The target is a lipocalin-like domain-containing protein from Gemmatimonadota.

Target sequence: MRRYVAALALSALSALACAKKEQPAADSAAMAPAPAAMTDADFSGTWTGMAKLAGTDSVIAHWTQVCGGGTCLGTSVEAPDTVKSTYAIEADSSHGVTSPYVDKAMGGARVVDHWIARVSGGTVQGHGWFVLADKPDSVVARYTFEGTRK

Starting nanobody, numbered sequentially like the target: QVQLQESGGGLVQAGGSLRLSCAASGRTSSIKITGWFRQAPGKEREFVAAVELRSGSTYYADSVKGRFTISRDNAKNTVFLQMNSLKPEDTAVYYCAGTKARFFVTSEDLYAYWGKGTQVTVSS

All structures and binding effects here are computed, not measured.

For p.Ala101Asn+p.Ser107Asp, the predicted change in binding is a large decrease. In the binder's CDR3 loop, Ala101 originally rests against target Met106, and Ser107 against target Val140. The variant has no reliable placement, perhaps because these greasy neighbors suit polar or charged replacements poorly. The starting design remains the reference.

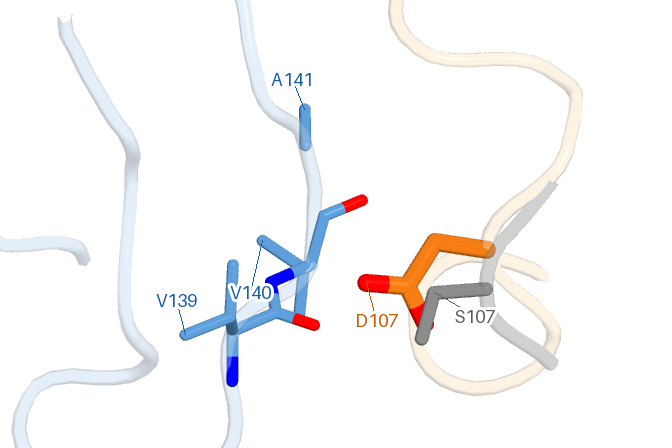
p.Ser107Asp is overlaid on the earlier pose near target Val139, Val140 and Ala141, with the old side chain gray, the new orange and the target blue. These views use one predicted model apiece and draw its polar contacts as dashes; the text goes by what most predictions agree on, which may be fewer bonds.

With p.Ala101Glu+p.Phe103Val, the binder appears in the model to bind far less tightly. No dependable pose emerges. Binder Phe103 normally covers target Ile60, Ala105 and Met106, a span probably too wide for valine, while glutamate brings charge toward Met106. Either could be responsible.

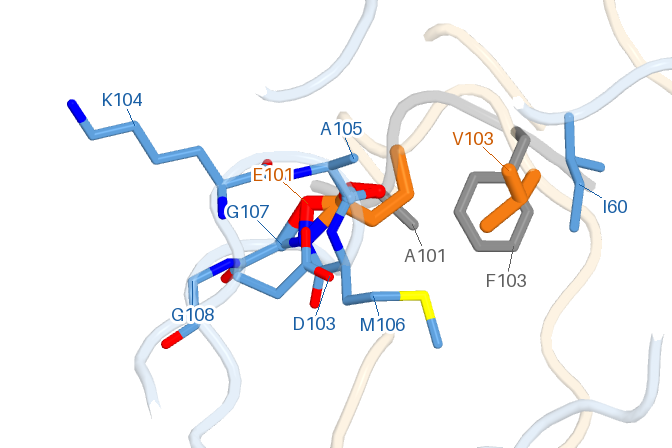
p.Phe103Val and p.Ala101Glu are shown with target Ile60, Ala105 and Met106.

Should p.Ala101Gly be made alone, recognition of the target is predicted to deteriorate. The pose shifts, and glycine only grazes target Ala105, Met106 and Gly107. Alanine's methyl group probably supplies useful packing against Met106, and may also steady the loop.

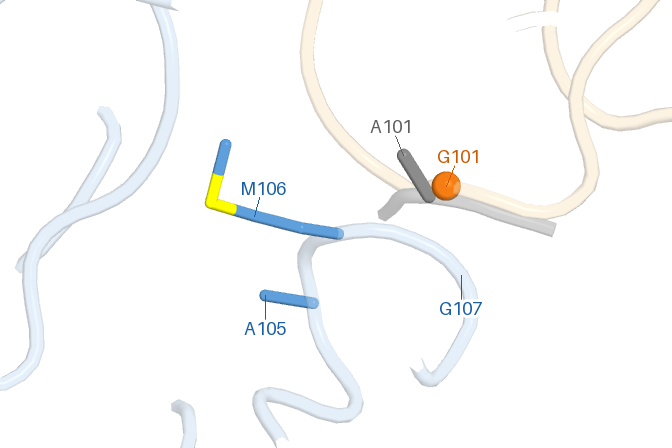
p.Ala101Gly is shown beside target Ala105, Met106 and Gly107.

Against the reference, p.Phe104Ile is computed to be better. Phenylalanine at this CDR3 position skims target Leu53 and Ser58, and isoleucine just as lightly skims Leu53, Val140 and Ala141. The gain seems indirect: binder Val105 now packs against target Met106, and binder Thr106 forms a backbone hydrogen bond with target Val140, although binder Asp109 loses its bond to target Ser138. This variant becomes the reference.

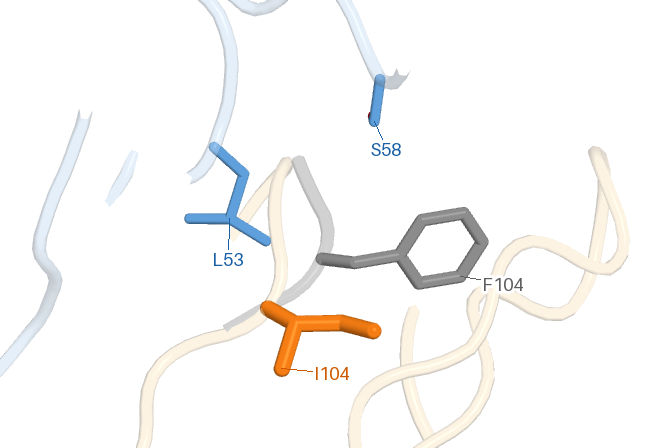
p.Phe104Ile is shown with target Leu53 and Ser58.

If p.Tyr59Leu+p.Leu110Val is made, the binder is expected to bind much better. In CDR2, Tyr59 leans on target Leu53 and Thr56, whereas leucine hardly reaches them. In CDR3, Leu110's packing on target Val140 likewise fades to light contact. Binder Val105 gains Val140, so smaller side chains may let the loop settle, but the contacts do not explain so large a gain. Both mutations join the reference.

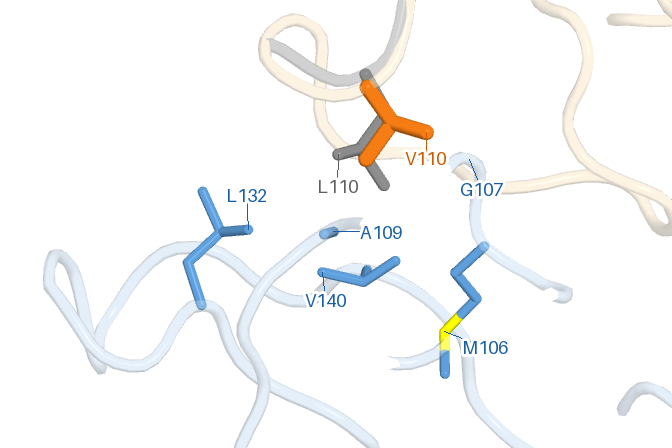
p.Leu110Val is shown among target Met106, Ala109, Leu132 and Val140.

Binding-wise, the p.Thr106Trp variant is predicted to be severely impaired. Threonine's side chain hydrogen-bonds to the backbone of target Val139 and Val140. Tryptophan gives up those bonds, keeps the main-chain bond to Val140, and spreads over Val140, Ala141 and Arg142. Binder Ser107 also loses its bond to target Ser138, suggesting that the bulky ring disturbs this stretch of CDR3.

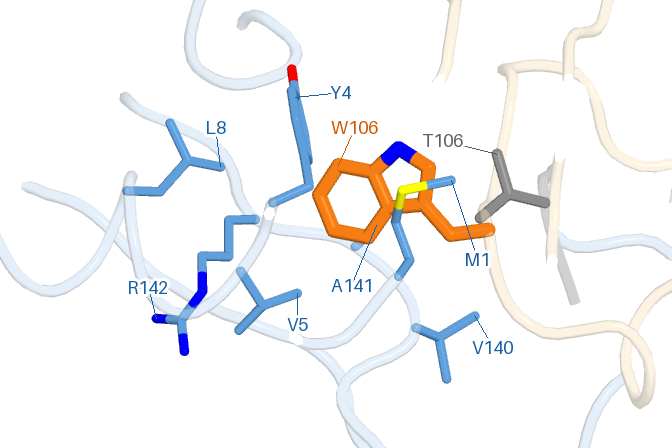
p.Thr106Trp is shown against target Val140, Ala141 and Arg142.

For p.Ala101Leu+p.Arg102Leu, the computed effect is a steep drop in binding. Binder Ala101 normally touches target Met106, and its neighbor Arg102 packs on target Ala105 and shares a backbone hydrogen bond with it. Leucine could keep that bond in principle, yet no credible pose is found. Crowding at position 101 and the loss of arginine are both possible causes.

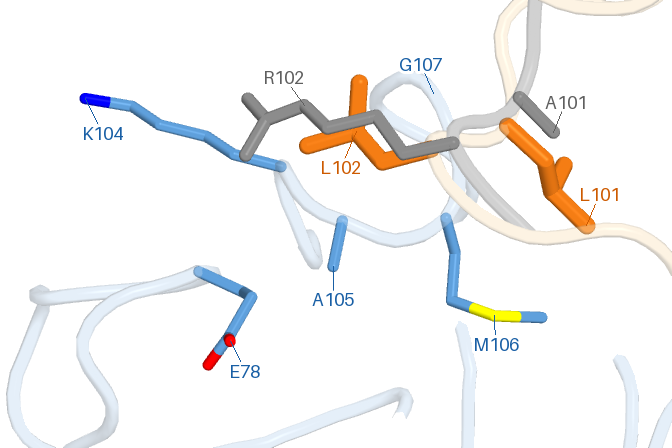
p.Arg102Leu and p.Ala101Leu are shown near target Glu78, Ala105 and Met106.

With p.Ile104Thr+p.Ser107Leu, the modelled binder holds the target much less tightly. Its placement becomes uncertain. Threonine adds polarity where isoleucine brushes target Leu53 and Ala141. Leucine lacks the hydroxyl with which serine can bond to target Ser138, and may be too large beside Val140.

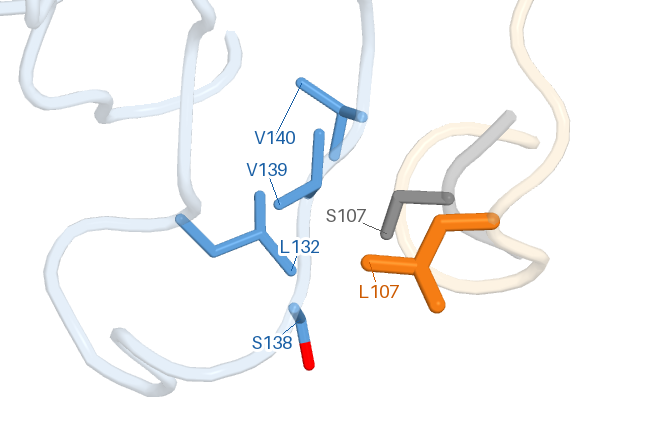
p.Ser107Leu is shown with target Leu132, Ser138, Val139 and Val140.

Should p.Ile104Phe+p.Val110Leu be made, predicted recognition deteriorates. These reversions shift the pose, with phenylalanine skimming target Leu53 and Ser58 and leucine pressing on Met106 and Val140. Some contacts appear, including the bond from binder Asp109 to target Ser138. However, binder Val105 loses target Val140, and binder Thr106 loses hydrogen bonds to the backbone of target Val139 and Val140, which may matter more.

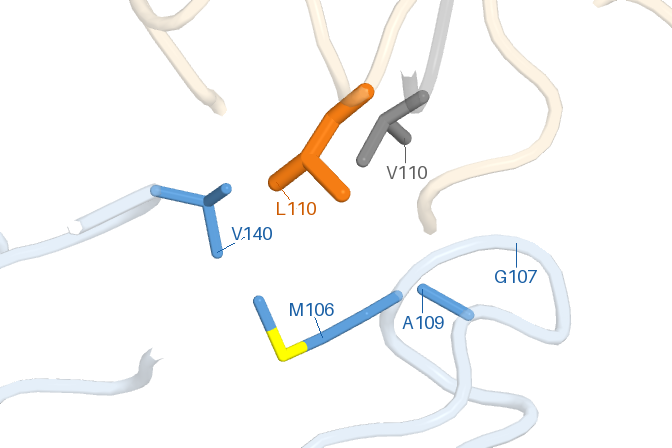
p.Val110Leu is shown beside target Met106, Gly107, Ala109 and Val140.

Relative to the reference, p.Ser57Gly+p.Ile104Gln is predicted to be far worse. The model cannot settle on a pose. Glycine removes the hydrogen bond from CDR2 Ser57 to target Ser58, while glutamine puts a polar amide where isoleucine lies near target Leu53 and Ala141. Their effects cannot be separated.

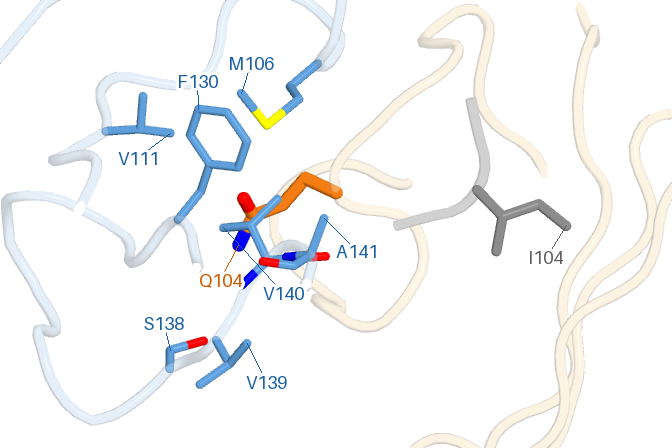
p.Ile104Gln is overlaid on the earlier pose near target Met106, Phe130, Val140 and Ala141.

If p.Phe103Leu+p.Asp109Asn is made, the binder is expected to bind much worse. No trustworthy complex results. Leucine offers less surface than phenylalanine to target Ile60, Ala105 and Met106. Binder Asp109 lies on target Leu132 and forms a salt bridge with Lys135, which neutral asparagine cannot reproduce.

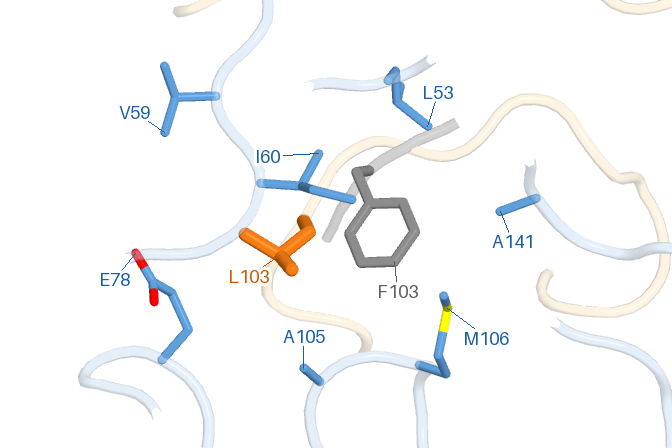
p.Phe103Leu is shown among target Leu53, Ile60, Ala105 and Met106.

Binding-wise, the p.Ile104Phe+p.Val110Ile variant is impaired in the prediction. Isoleucine packs on target Met106 and Val140 more fully than valine does, while phenylalanine makes only glancing contacts. Binder Val105 and Thr106 lose the same contacts as with p.Ile104Phe+p.Val110Leu. The shared phenylalanine is the natural suspect, though a larger residue at position 110 may contribute.

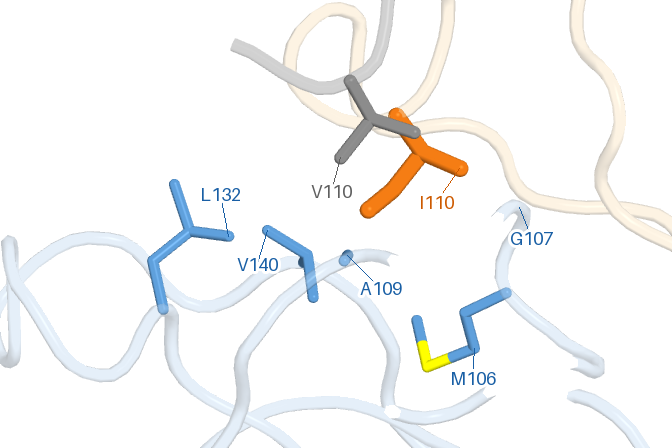
p.Val110Ile is shown with target Met106, Ala109, Leu132 and Val140.

For p.Thr106Ile+p.Asp109Trp, the predicted change in binding is an increase. Isoleucine, branched like threonine, trades side-chain hydrogen bonds for packing on target Val139 and keeps the backbone bond to Val140. Tryptophan gives up the salt bridge but lies against target Leu132 and Lys135, and binder Val110 now packs on target Val140. Added nonpolar contact plausibly repays the lost polar bonds, and the pair enters the reference.

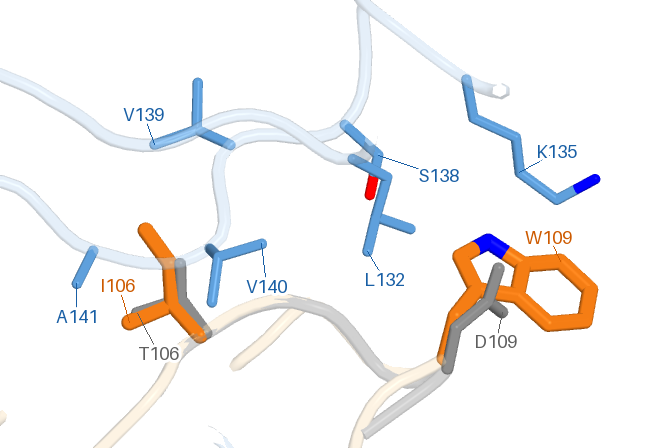
p.Thr106Ile and p.Asp109Trp are shown with target Leu132, Lys135, Val139 and Val140.

With p.Phe103Tyr+p.Ile106Arg, computed binding is far weaker. The binder has no well-defined position. In the reference, its Phe103 nestles among target Tyr4, Leu53, Ile60, Ala105 and Met106, a largely nonpolar site that may not accept a hydroxyl. Arginine, meanwhile, brings length and charge to where isoleucine meets target Val139.

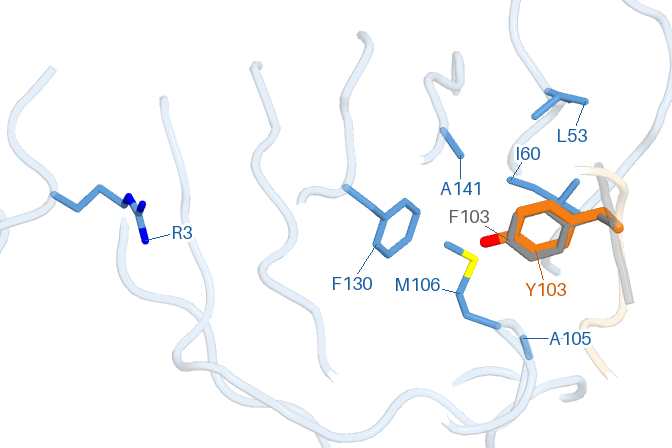
p.Phe103Tyr is shown among target Leu53, Ile60, Ala105 and Met106.

Should p.Ser107Trp+p.Val110Tyr be made, recognition is expected to deteriorate sharply. Both original residues sit against target Val140, and the serine also hydrogen-bonds to target Ser138 and, through its backbone, to Val139. The variant cannot be placed with confidence, probably because there is too little room for the rings.

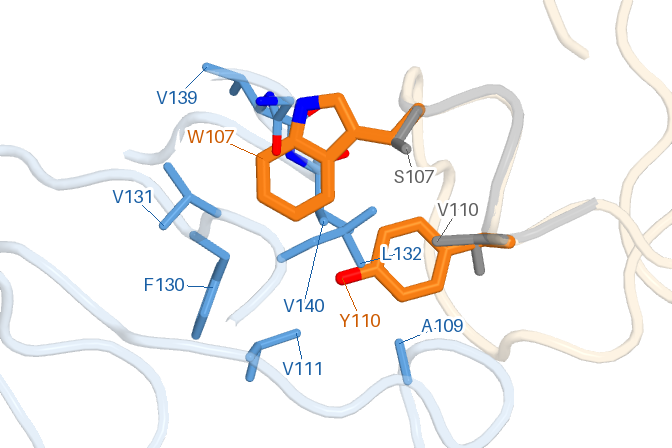
p.Ser107Trp and p.Val110Tyr are overlaid on the earlier pose near target Leu132, Ser138, Val139 and Val140.

Compared with the reference, p.Phe103Trp+p.Val110Tyr is modelled as far worse. Tryptophan retains only target Ile60 and Met106 among phenylalanine's partners, while tyrosine extends beyond Val140 to Met106 and Ala109. Binder Lys100, Ala101 and Arg102 all lose contacts with the target's Ala105 to Gly107 loop, as though the added bulk pries them away.

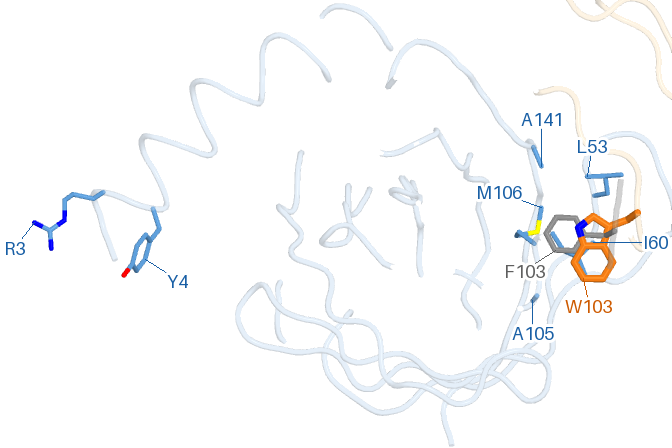
p.Phe103Trp is shown with target Tyr4, Leu53, Ile60, Ala105 and Met106.

If p.Trp109Glu is made, the binder is predicted to bind about equally well. Glutamate still packs on target Leu132 and Lys135 and restores the salt bridge. That benefit may be offset by the like charge of nearby target Asp134 and by binder Ser107 losing its bond to target Ser138. The reference keeps tryptophan.

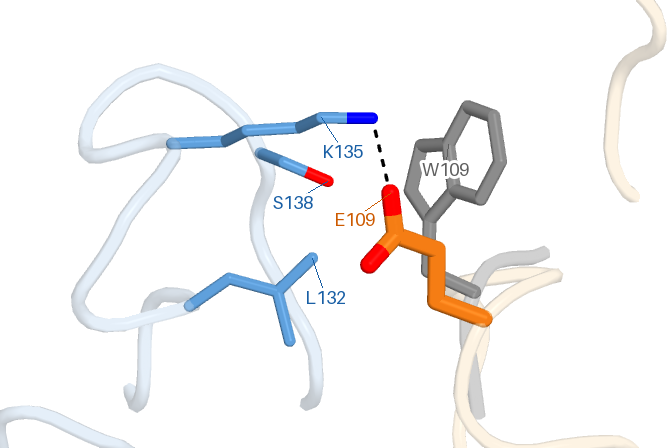
p.Trp109Glu is shown beside target Leu132, Lys135 and Ser138.

The best design overall carries p.Tyr59Leu+p.Phe104Ile+p.Thr106Ile+p.Asp109Trp+p.Leu110Val. It has a confidently modelled interface and is predicted to bind far better than the start.

Final sequence: QVQLQESGGGLVQAGGSLRLSCAASGRTSSIKITGWFRQAPGKEREFVAAVELRSGSTLYADSVKGRFTISRDNAKNTVFLQMNSLKPEDTAVYYCAGTKARFIVISEWVYAYWGKGTQVTVSS

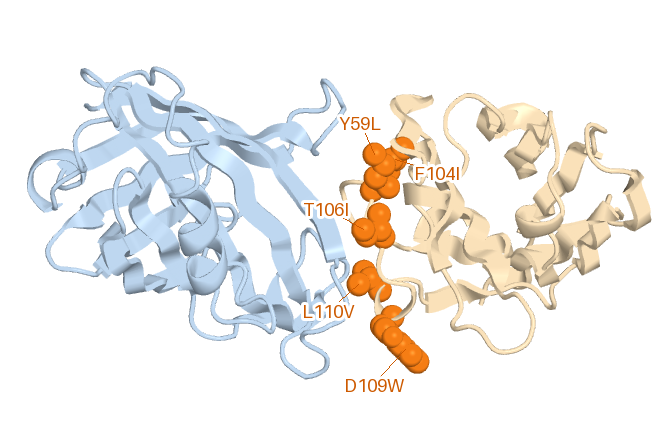
The final complex is shown with the target pale blue, the binder pale orange and the mutated side chains as orange spheres.

The predictions favor a CDR3 that fits closely around target Met106 and Val140 and keeps its backbone hydrogen bonds to target Ala105, Val139 and Val140. On the binder, Lys100, Ala101 and Arg102 follow the target loop containing Met106, with alanine preferred to glycine. Phe103 fills the neighboring hydrophobic site, and every replacement fares badly, though always alongside another mutation. Isoleucine is preferred to phenylalanine at position 104, apparently because it lets Val105 and position 106 engage.

Further along, the favored arrangement has a compact branched residue at 106, a small hydrogen-bonding serine at 107 and valine at 110. Position 109 accepts either tryptophan or glutamate against target Leu132 and Lys135. CDR2 leucine at 59 is retained, but its own contribution is unresolved.

The predictions argue against tryptophan at 106 and, on the weaker evidence of paired mutations, against bulk at 101, 107 or 110 and polar residues at 101 or 104. Extra contacts from one large side chain seem a poor trade when they cost the rest of the loop its fit.